# Designing a nanobody against PqqC

The target is pyrroloquinoline quinone biosynthesis protein PqqC: MLTQDLLALIDEKHLLKHPFYQAWSMGTLPIEVMKKYAEQYYHLERNFPNFLSAMLMSCDDESVRAHILDNFNDETGGSMNHRELWLQFGEAIGATREDMKNSEMLPETAAAIESFKELCSKSYLVGAAALAAYESQIPAIAAKKIEGLEKNYGVTEGIEFFRVHGIMDVKHANVWWDMIEAADLSDAQKEELRMASQKGAQVLWNFLDGILKAYMPEAVGMAC

The starting nanobody, numbered sequentially along its chain: QVQLVESGGGSVQAGGSLRLSCAASGTTLSDKTVGWFRQAPGKEREGVAALLGFFGVTYYADSVKGRFTVSLDNAKNTVYLQMNSLKPEDTALYYCAALDLNSLLRLYEKLFDYWGQGTQVTVSA

Predicted complex (target, then binder):
Amino acid sequence: MLTQDLLALIDEKHLLKHPFYQAWSMGTLPIEVMKKYAEQYYHLERNFPNFLSAMLMSCDDESVRAHILDNFNDETGGSMNHRELWLQFGEAIGATREDMKNSEMLPETAAAIESFKELCSKSYLVGAAALAAYESQIPAIAAKKIEGLEKNYGVTEGIEFFRVHGIMDVKHANVWWDMIEAADLSDAQKEELRMASQKGAQVLWNFLDGILKAYMPEAVGMAC
Amino acid sequence: QVQLVESGGGSVQAGGSLRLSCAASGTTLSDKTVGWFRQAPGKEREGVAALLGFFGVTYYADSVKGRFTVSLDNAKNTVYLQMNSLKPEDTALYYCAALDLNSLLRLYEKLFDYWGQGTQVTVSA
């Protein structure tokens, strides 16, 4: 089944296998590197609604459009402003709002944003496969982040971002899988979706590589 | 070293209730996705319910939604399946399963790494 194939491809580059998250879980990630991660990830967070907007432009189906809009509203609206929650996390670990908002993007950060914009612009199904690679990983990653922050860094406040996304992205990823499972796809379209999920997982992996190369180069050899 | 042991199966009349248990050793279920699967005689094994242990998010197959509830007791490292309003069609061998890497909360059998031996549920008309 196609969705099982996509999940397997995402799992090959699952971010919890990355040296960055291994160091987070072990407590060997320096807090200064975690601050730089918070600065770089802010750019992904502020752009996520733009990925959803790109999908909307290729979408004719009213039901599909409503689901994309629900995700968009979850990210941008209400009392649970996700950008604000990320800024609170950054402050909890000693980063500043000014640095997070104004940091220069690493090349890998910019490439990840451009890749997701490109994939989400091709079609809403290609976008769904790419964003599934992103959002399907978040619940497991959020759980490990919360555990590591408490155990290794003594951080138990300002972490609401991870609790919100740990729950909400289960819903968001399931919506993407439901769209893909409902679609009547040619073999060529199935291969396009496999490539989209693989690319989405790969650019997120490359994003973490960029952080380690810039700020913790001794750890890069552990990524293979 | 991971072991999952189901219990609580048995025979019950249609409309009755049963509570299945799945006790784990060698792992912590709050760090896992836990799934319940079932296999009726002569049928393919099918997903019934799943739970993401850390956040408590649940998923149910349409055939059991509203009748079955999955829950986790962290202190006992045990997941439960409360089965209400049972029907003869619910007769099956019920399996507990766990996924070592938390990915998506879906009932895809091939994703699950650890499996119990199963406990029989029989619902008579």
């Amino acid at each position: 089944m196609l969705t099982q194939d996509l999940l397997a491809l995402i799992d090959e580059k699952h971010l919890l296998k990355h040296p960055f998250y291994q160091a987070w879980s072990m407590g060997t990630l320096p807090i200064e590197v975690m601050k730089k991660y918070a600065e770089q990830y802010y750019h992904l967070e502020r752009n996520f609604p733009n990925f959803l907007s790109a999908m909307l432009m290729s979408c004719d189906d009213e039901s599909v459009r409503a689901h994309i809009l629900d995700n968009f509203n979850d990210e941008t609206g209400g009392s649970m402003n996700h950008r604000e929650l990320w800024l609170q996390f950054g402050e909890a670990i000693g980063a500043t709002r000014e640095d997070m908002k104004n940091s220069e993007m690493l090349p890998e950060t910019a490439a990840a944003i451009e890749s997701f914009k490109e994939l989400c612009s091709k079609s809403y199904l290609v976008g769904a496969a790419a964003l599934a690679a992103y959002e399907s990983q978040i619940p497991a990653i959020a759980a490990k982040k919360i555990e590591g922050l408490e155990k290794n860094y003594g951080v138990t406040e300002g972490i609401e971002f991870f609790r919100v996304h740990g729950i909400m992205d289960v819903k968001h990823a399931n919506v993407w899988w439901d769209m893909i499972e409902a679609a009547d796809l040619s073999d060529a379209q199935k291969e396009e979706l496999r490539m989209a999920s693989q690319k989405g997982a790969q650019v997120l992996w490359n994003f973490l590589d960029g952080i380690l190369k810039a700020y913790m180069p001794e750890a890069v050899g552990m990524a293979c | 070293q991971v072991q999952l042991v189901e219990s609580g199966g048995g025979s019950v009349q249609a409309g009755g209730s049963l509570r299945l248990s799945c006790a784990a050793s060698g792992t912590t279920l709050s760090d896992k996705t836990v799934g319940w699967f079932r296999q009726a005689p002569g049928k393919e094994r099918e997903g019934v319910a799943a739970l993401l242990g850390f956040f408590g998010v649940t998923y149910y197959a349409d055939s059991v939604k509203g009748r079955f509830t999955v829950s986790l007791d962290n202190a006992k490292n045990t997941v439960y399946l409360q089965m209400n309003s049972l029907k003869p069609e619910d007769t099956a061998l019920y399996y507990c399963a766990a996924l070592d890497l938390n990915s998506l909360l879906r009932l895809y059998e091939k994703l699950f790494d650890y499996w119990g031996q199963g406990t029989q549920v029989t619902v008579s008309a």

All structures here, and all verdicts on whether a change helps, harms or preserves binding, are computed rather than measured.

## The CDR3 and CDR2 loops

What happens when the binder's Lys110, in CDR3, is changed to Arg?

Result: Predicted affinity is essentially unchanged, so the starting design remains the parent. Both positive side chains only graze target Gln4. A new salt bridge between binder Asp31 and target Lys144 brings no evident benefit.

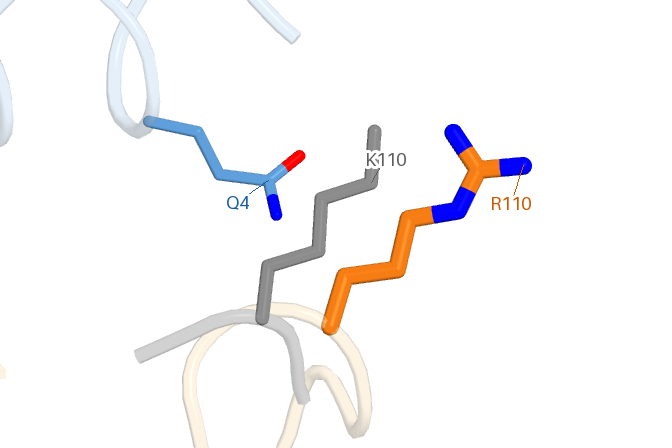
Lys110 to Arg beside target Gln4, with the old side chain gray, the new one orange and the target's residues blue. Each close-up shows one of several predicted models, with close polar atoms joined by dashes; the description keeps to bonds found in a majority of the models.

How does the binder fare with Phe54 to Tyr and Phe55 to Tyr in CDR2, plus Arg106 to Trp in CDR3?

Result: It is far less likely to bind, by the model, and no reliable pose emerges. In the parent, the phenylalanines cover a largely nonpolar target patch around Ala143 and Ile146, while Arg106 forms salt bridges with target Asp178 and Glu181. Adding hydroxyls to that patch or removing the charge could each be costly.

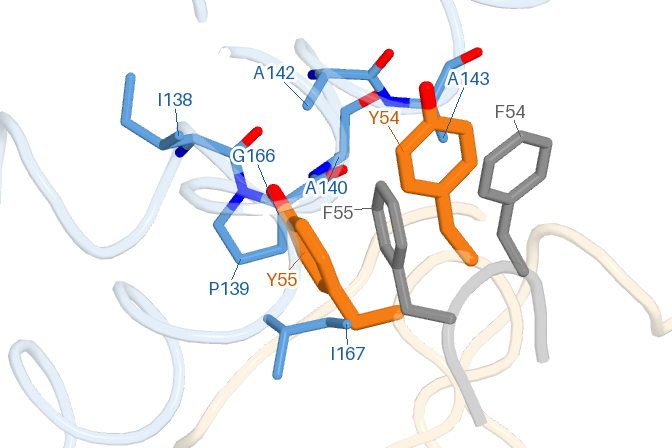
Phe54 and Phe55 to Tyr, laid onto the parent's pose, near target Pro139, Ala143 and Ile167.

What about Leu52 to Lys in CDR2, with Leu101 to Tyr and Ser103 to Leu in CDR3?

Result: The predicted effect is strongly negative, and the model cannot place the binder with confidence. Leu52 rests against target Pro139 in the parent, a nonpolar contact that may not suit a charge. Leu101 and Ser103 only skim the target, but larger replacements could crowd it.

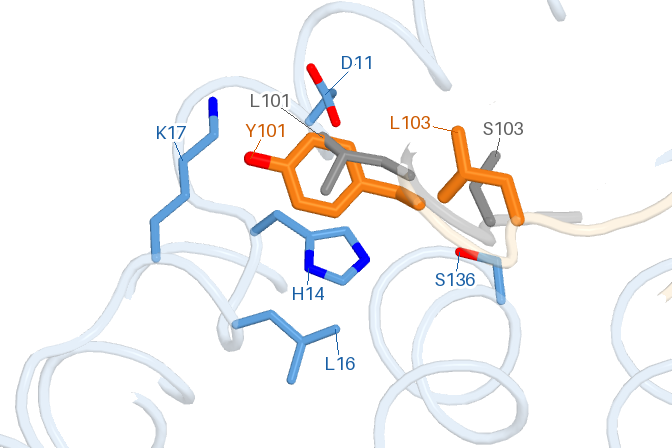
Ser103 to Leu and Leu101 to Tyr near target Asp11, His14, Lys17 and Ser136.

## CDR1 and the middle of CDR3

Does it matter if Ser30 goes to Arg in CDR1, and Ser103 to Gly and Leu104 to Tyr in CDR3?

Result: Predicted affinity stays about level, and the parent is kept. Position 30 has no lasting contact either way, and Tyr104 lies against target Trp177 as leucine does. Gly103 gains a backbone hydrogen bond to target Asn174, but binder Arg106 loses its bond to that residue, and both Arg106 and Tyr108 let go of target Glu181. Gains and losses may cancel.

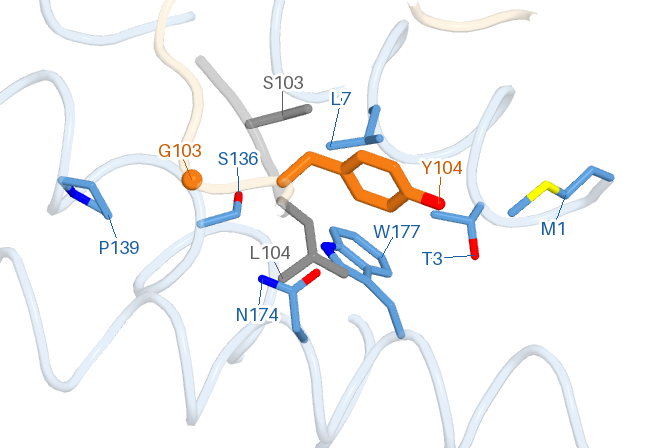
Ser103 to Gly and Leu104 to Tyr near target Asn174 and Trp177, with the old binder laid onto the new pose.

What follows from Asp31 to Thr in CDR1, with Asn102 to Gly and Leu104 to Pro in CDR3?

Result: This design is computed to be highly favorable and becomes the parent. Asp31 sits near another negative charge, target Glu147, whereas neutral Thr31 packs against target Ala143 and Lys144 and hydrogen-bonds to the lysine. Position 104 trades target Trp177 for Val170 in this structure, and Gly102 makes only light contact. Relieved repulsion and a reshaped CDR3 are both plausible causes, though no single replacement can take the credit.

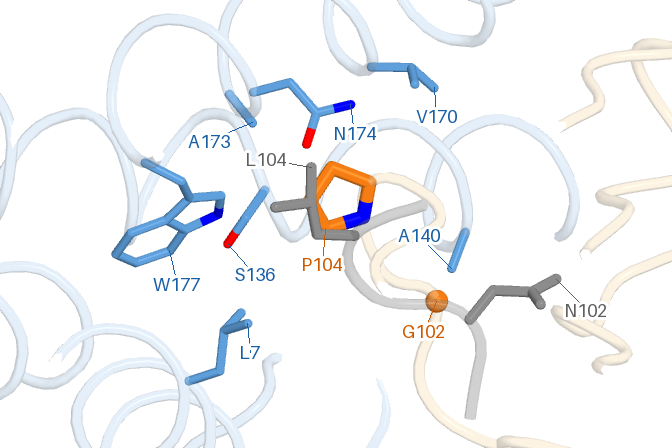
Leu104 to Pro and Asn102 to Gly near target Ser136, Ala140, Val170 and Trp177.

How do Leu99 to Thr, Asp100 to Glu and Lys110 to Arg, all in CDR3, compare with this parent?

Result: Predicted affinity is higher, and all three are carried forward. Position 99 stays clear of the target, and the longer Glu100 just reaches target Leu16. Arg110 keeps lysine's packing on target Gln4 and adds a salt bridge with target Asp5. That bridge may help, but the same replacement alone was neutral earlier, so the gain may depend on its surroundings or on the other changes.

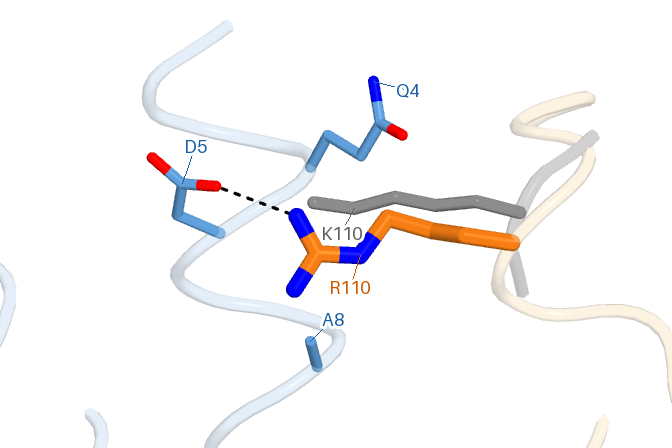
Lys110 to Arg near target Gln4, Asp5 and Ala8.

## Around target His14 and Lys144

What is the effect of Thr31 to Gly, Leu52 to Val and Leu101 to Asp, one in each CDR?

Result: The combination is computed to be very unfavorable. Gly31 has no side chain to lay against target Ala143 and Lys144, and the shorter Val52 leaves target Pro139. Leu101 packs against target Asp11 and His14, with a backbone hydrogen bond to the histidine; Asp101 gives these up and brings a like charge near Asp11.

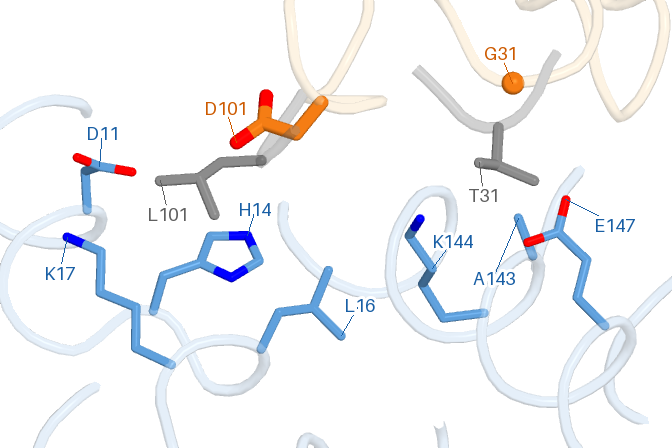
Leu101 to Asp and Thr31 to Gly near target Asp11, His14, Ala143 and Lys144.

And Leu101 to Asp on its own?

Result: Predicted affinity is much lower. Here Asp101 still touches target His14 and even forms a salt bridge with target Lys17, but it loses the packing on Asp11 and the backbone bond to His14. Nearby, binder Pro104 loses the contacts it makes in the parent with target Ala173 and, through its backbone, Asn174. An exposed salt bridge apparently cannot make up for leucine's fit.

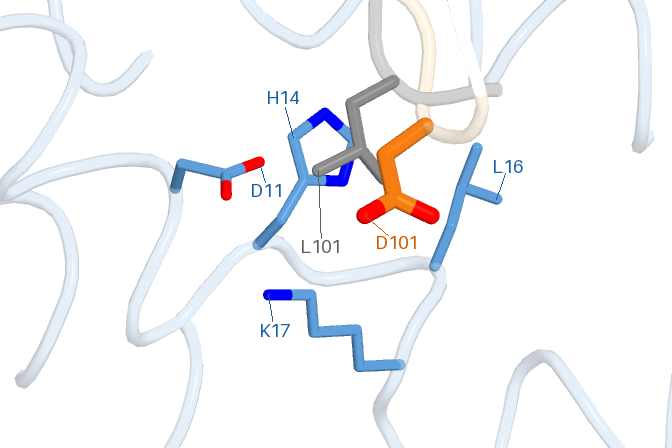
Leu101 to Asp among target Asp11, His14, Leu16 and Lys17.

Where do Lys32 to Gln in CDR1, and Leu52 to Ile and Phe55 to Val in CDR2, leave the binder?

Result: By the model, it is much less likely to bind. Gln32 removes a positive charge near target Lys144, but Ile52 shifts from target Pro139 to Val170. Val55 retains only target Gly166 and Ile167 from phenylalanine's broad footprint, giving up Ala142, Ala143, Ile146 and Arg163. Lost nonpolar coverage probably outweighs any electrostatic relief.

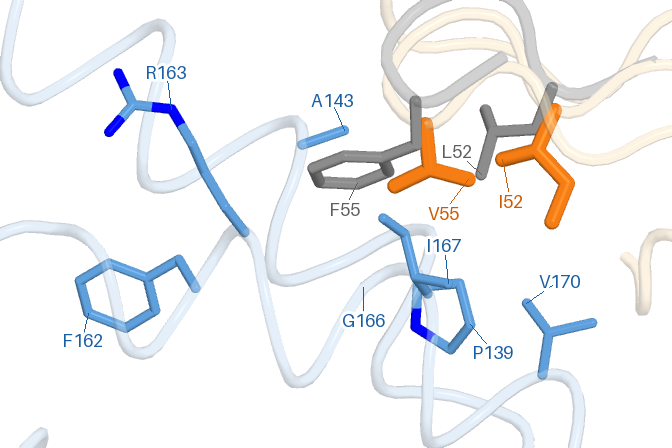
Phe55 to Val and Leu52 to Ile near target Pro139, Ala143, Ile167 and Val170.

What does Lys32 to Asn do by itself?

Result: The predicted effect is positive, and this design is the new parent. Lys32 lies close to the like charge of target Lys144, while Asn32 makes no persistent contact. With nothing new formed, the likely benefit is the removal of repulsion. Glutamine removed it too, but came with the CDR2 changes.

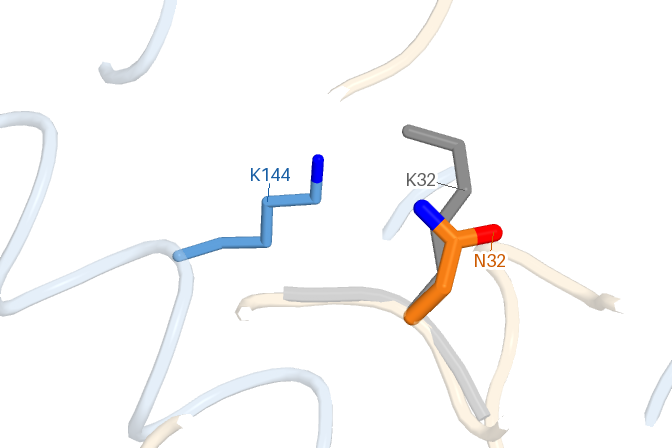
Lys32 to Asn beside target Lys144.

## The target helices bearing Pro139 and Ile167

How does the model treat Thr28 to His in CDR1, Val57 to Trp in CDR2 and Pro104 to Phe in CDR3?

Result: Predicted affinity is far lower. Position 28 only brushes target Glu147 either way. Trp57 keeps valine's contacts with target Ile167 and Val170 and adds a hydrogen bond to the Ile167 backbone. In the current parent, however, Pro104 nestles among target Leu7, Ala173, Asn174 and Trp177, with a backbone bond to Asn174. Phe104 exchanges all this for Val170, which may explain the decline.

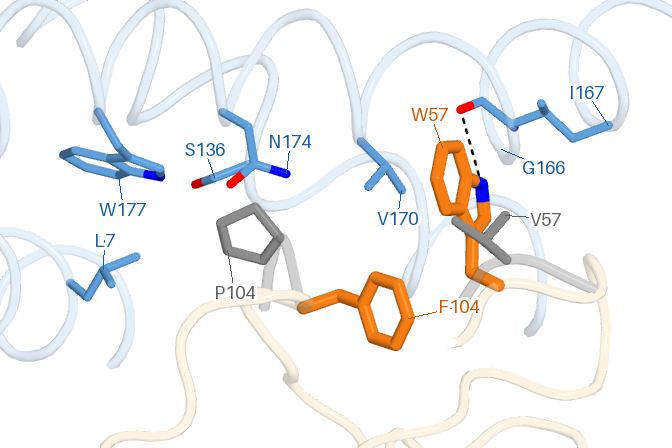
Pro104 to Phe and Val57 to Trp near target Ile167, Val170, Asn174 and Trp177.

What comes of Phe55 to Tyr in CDR2, with Leu101 to Gln and Pro104 to Thr in CDR3?

Result: The design is computed to be strongly unfavorable. Tyr55 hydrogen-bonds to the backbone of target Pro139 and Ala143 but leaves Ala142, Ile146 and Arg163. Gln101 loses target Asp11 and the backbone bond to His14, while Thr104 keeps the bond to target Asn174 but loses Leu7. The new polar contacts seem a poor exchange for the packing.

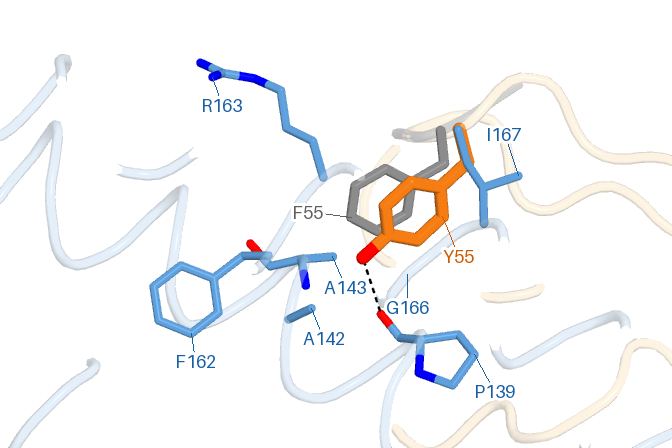
Phe55 to Tyr near target Pro139, Ala142, Ala143 and Ile167.

What if Phe55 goes to Ile, Leu101 to Val and Ser103 to Asp?

Result: There is a large negative predicted effect. Ile55 reaches only target Pro139 and Gly166. Val101 touches target His14 and Leu16 but loses Asp11, Lys17 and the backbone bond. Asp103 grazes target Trp177, where serine grazes Ser136. Positions 55 and 101 stay hydrophobic, suggesting that size and shape matter too.

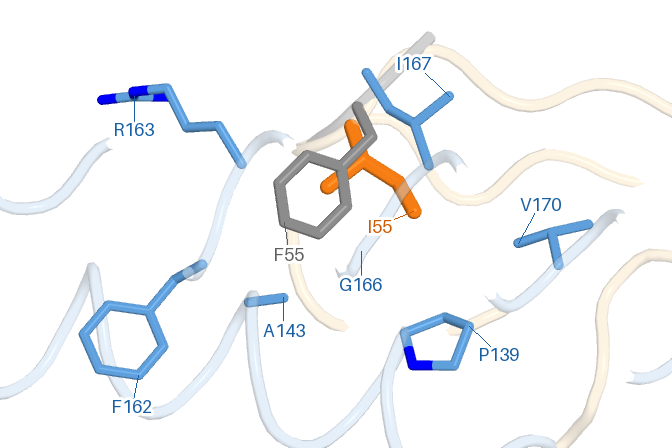
Phe55 to Ile near target Pro139, Gly166 and Ile167.

## The CDR1 edge and the target's N-terminal helix

How do Thr31 to Tyr, Val57 to Asp and Tyr108 to Ser, spread across the CDRs, perform?

Result: The model finds this design far less likely to bind. Tyr31 loses the hydrogen bond to target Lys144, and charged Asp57 withdraws from nonpolar target Ile167 and Val170. Tyr108 spans target Thr3, Gln4 and Leu7 and hydrogen-bonds to Glu181, whereas little Ser108 reaches only Gln4. Any of these losses could contribute.

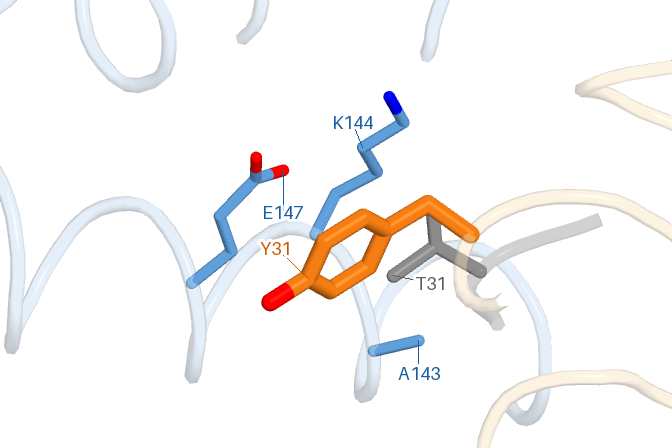
Thr31 to Tyr near target Ala143, Lys144 and Glu147.

What about Glu100 to Phe, Tyr108 to Asn and Leu111 to Met, all in CDR3?

Result: Much lower affinity is predicted. Phe100 remains as peripheral as glutamate, and Met111 keeps target Leu7 while trading Ala8 for Asp11. Asn108 hydrogen-bonds to target Gln4 but abandons Thr3, Leu7 and Glu181. As with serine, losing the long aromatic side chain is a plausible cause.

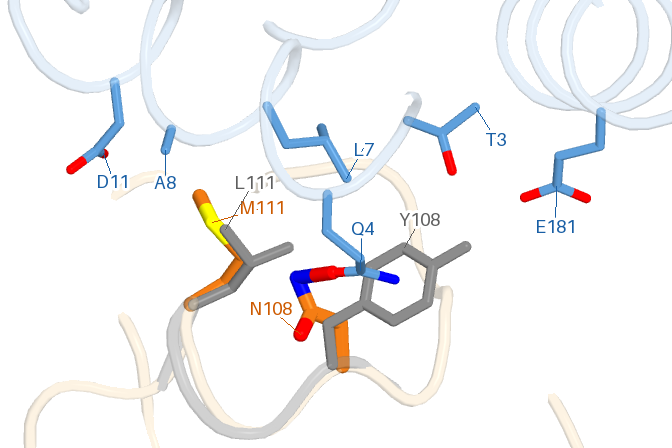
Tyr108 to Asn and Leu111 to Met near target Gln4, Leu7, Ala8 and Glu181.

What happens when Thr31 to Asp, Glu100 to Asp and Pro104 to Leu restore those starting residues?

Result: The reversal is computed to be very unfavorable. Asp31 forms a salt bridge with target Lys144 but again sits near Glu147, and Asp100 loses glutamate's light contacts. Leu104 touches target Leu7 and Trp177 but not Ala173 or Asn174. Binder Leu101 also slips off target Asp11 and His14, hinting that proline helps seat the whole loop.

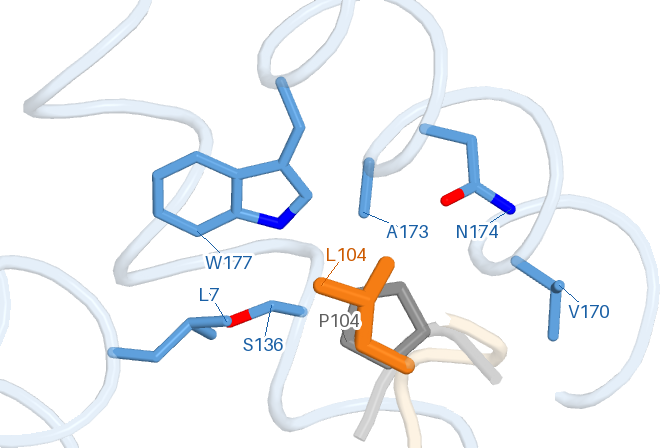
Pro104 to Leu near target Leu7, Ala173, Asn174 and Trp177.

What is the outcome of Thr28 to Ser and Thr31 to Ile in CDR1, with Arg110 to Ser in CDR3?

Result: Predicted affinity is lower. Ser28 loses a faint contact with target Glu147. Ile31 packs against target Lys144 and Glu147 but lacks threonine's hydroxyl for a hydrogen bond. Ser110 bonds to target Gln4 but forfeits the salt bridge with Asp5. Either lost polar interaction may matter.

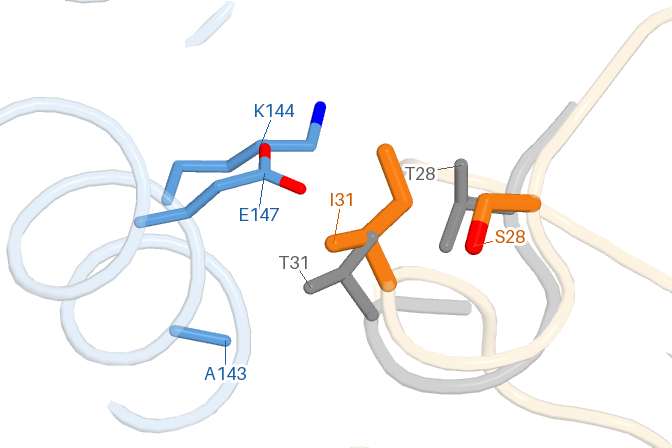
Thr31 to Ile and Thr28 to Ser near target Ala143, Lys144 and Glu147.

## What PqqC wants from a binder

The best design carries Asp31 to Thr, Lys32 to Asn, Leu99 to Thr, Asp100 to Glu, Asn102 to Gly, Leu104 to Pro and Lys110 to Arg. Its interface is confidently modelled, and its predicted affinity is far higher than at the start.

Its sequence is: QVQLVESGGGSVQAGGSLRLSCAASGTTLSTNTVGWFRQAPGKEREGVAALLGFFGVTYYADSVKGRFTVSLDNAKNTVYLQMNSLKPEDTALYYCAATELGSPLRLYERLFDYWGQGTQVTVSA

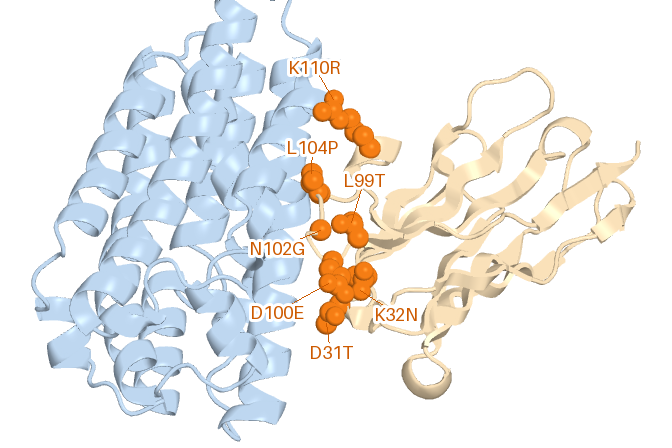
The final complex, with the target pale blue, the binder pale orange and side chains that differ from the start as orange spheres.

The predictions favor a nonpolar CDR2, with Leu52, Phe54, Val57 and especially the broad ring of Phe55 covering the target from Pro139 to Ile146 and from Arg163 to Val170. In CDR1, they favor neutral polar residues near target Lys144 and Glu147: Thr31 to hydrogen-bond and Asn32 to avoid repulsion.

In CDR3, they favor Leu101 against target His14, compact Pro104 beside Asn174 and Trp177, and Leu105 on Val170. Tyr108 and Leu111 cover target Leu7, while positive Arg106 and Arg110 meet the target's acidic Asp178, Glu181 and Asp5.

They argue against like charges facing each other, smaller side chains at binder positions 55 and 108, and trading close packing for a new hydrogen bond or salt bridge. Only the preferences for Asn over Lys at 32 and Leu over Asp at 101 rest on single replacements; the others are inferred from combined changes and modelled contacts.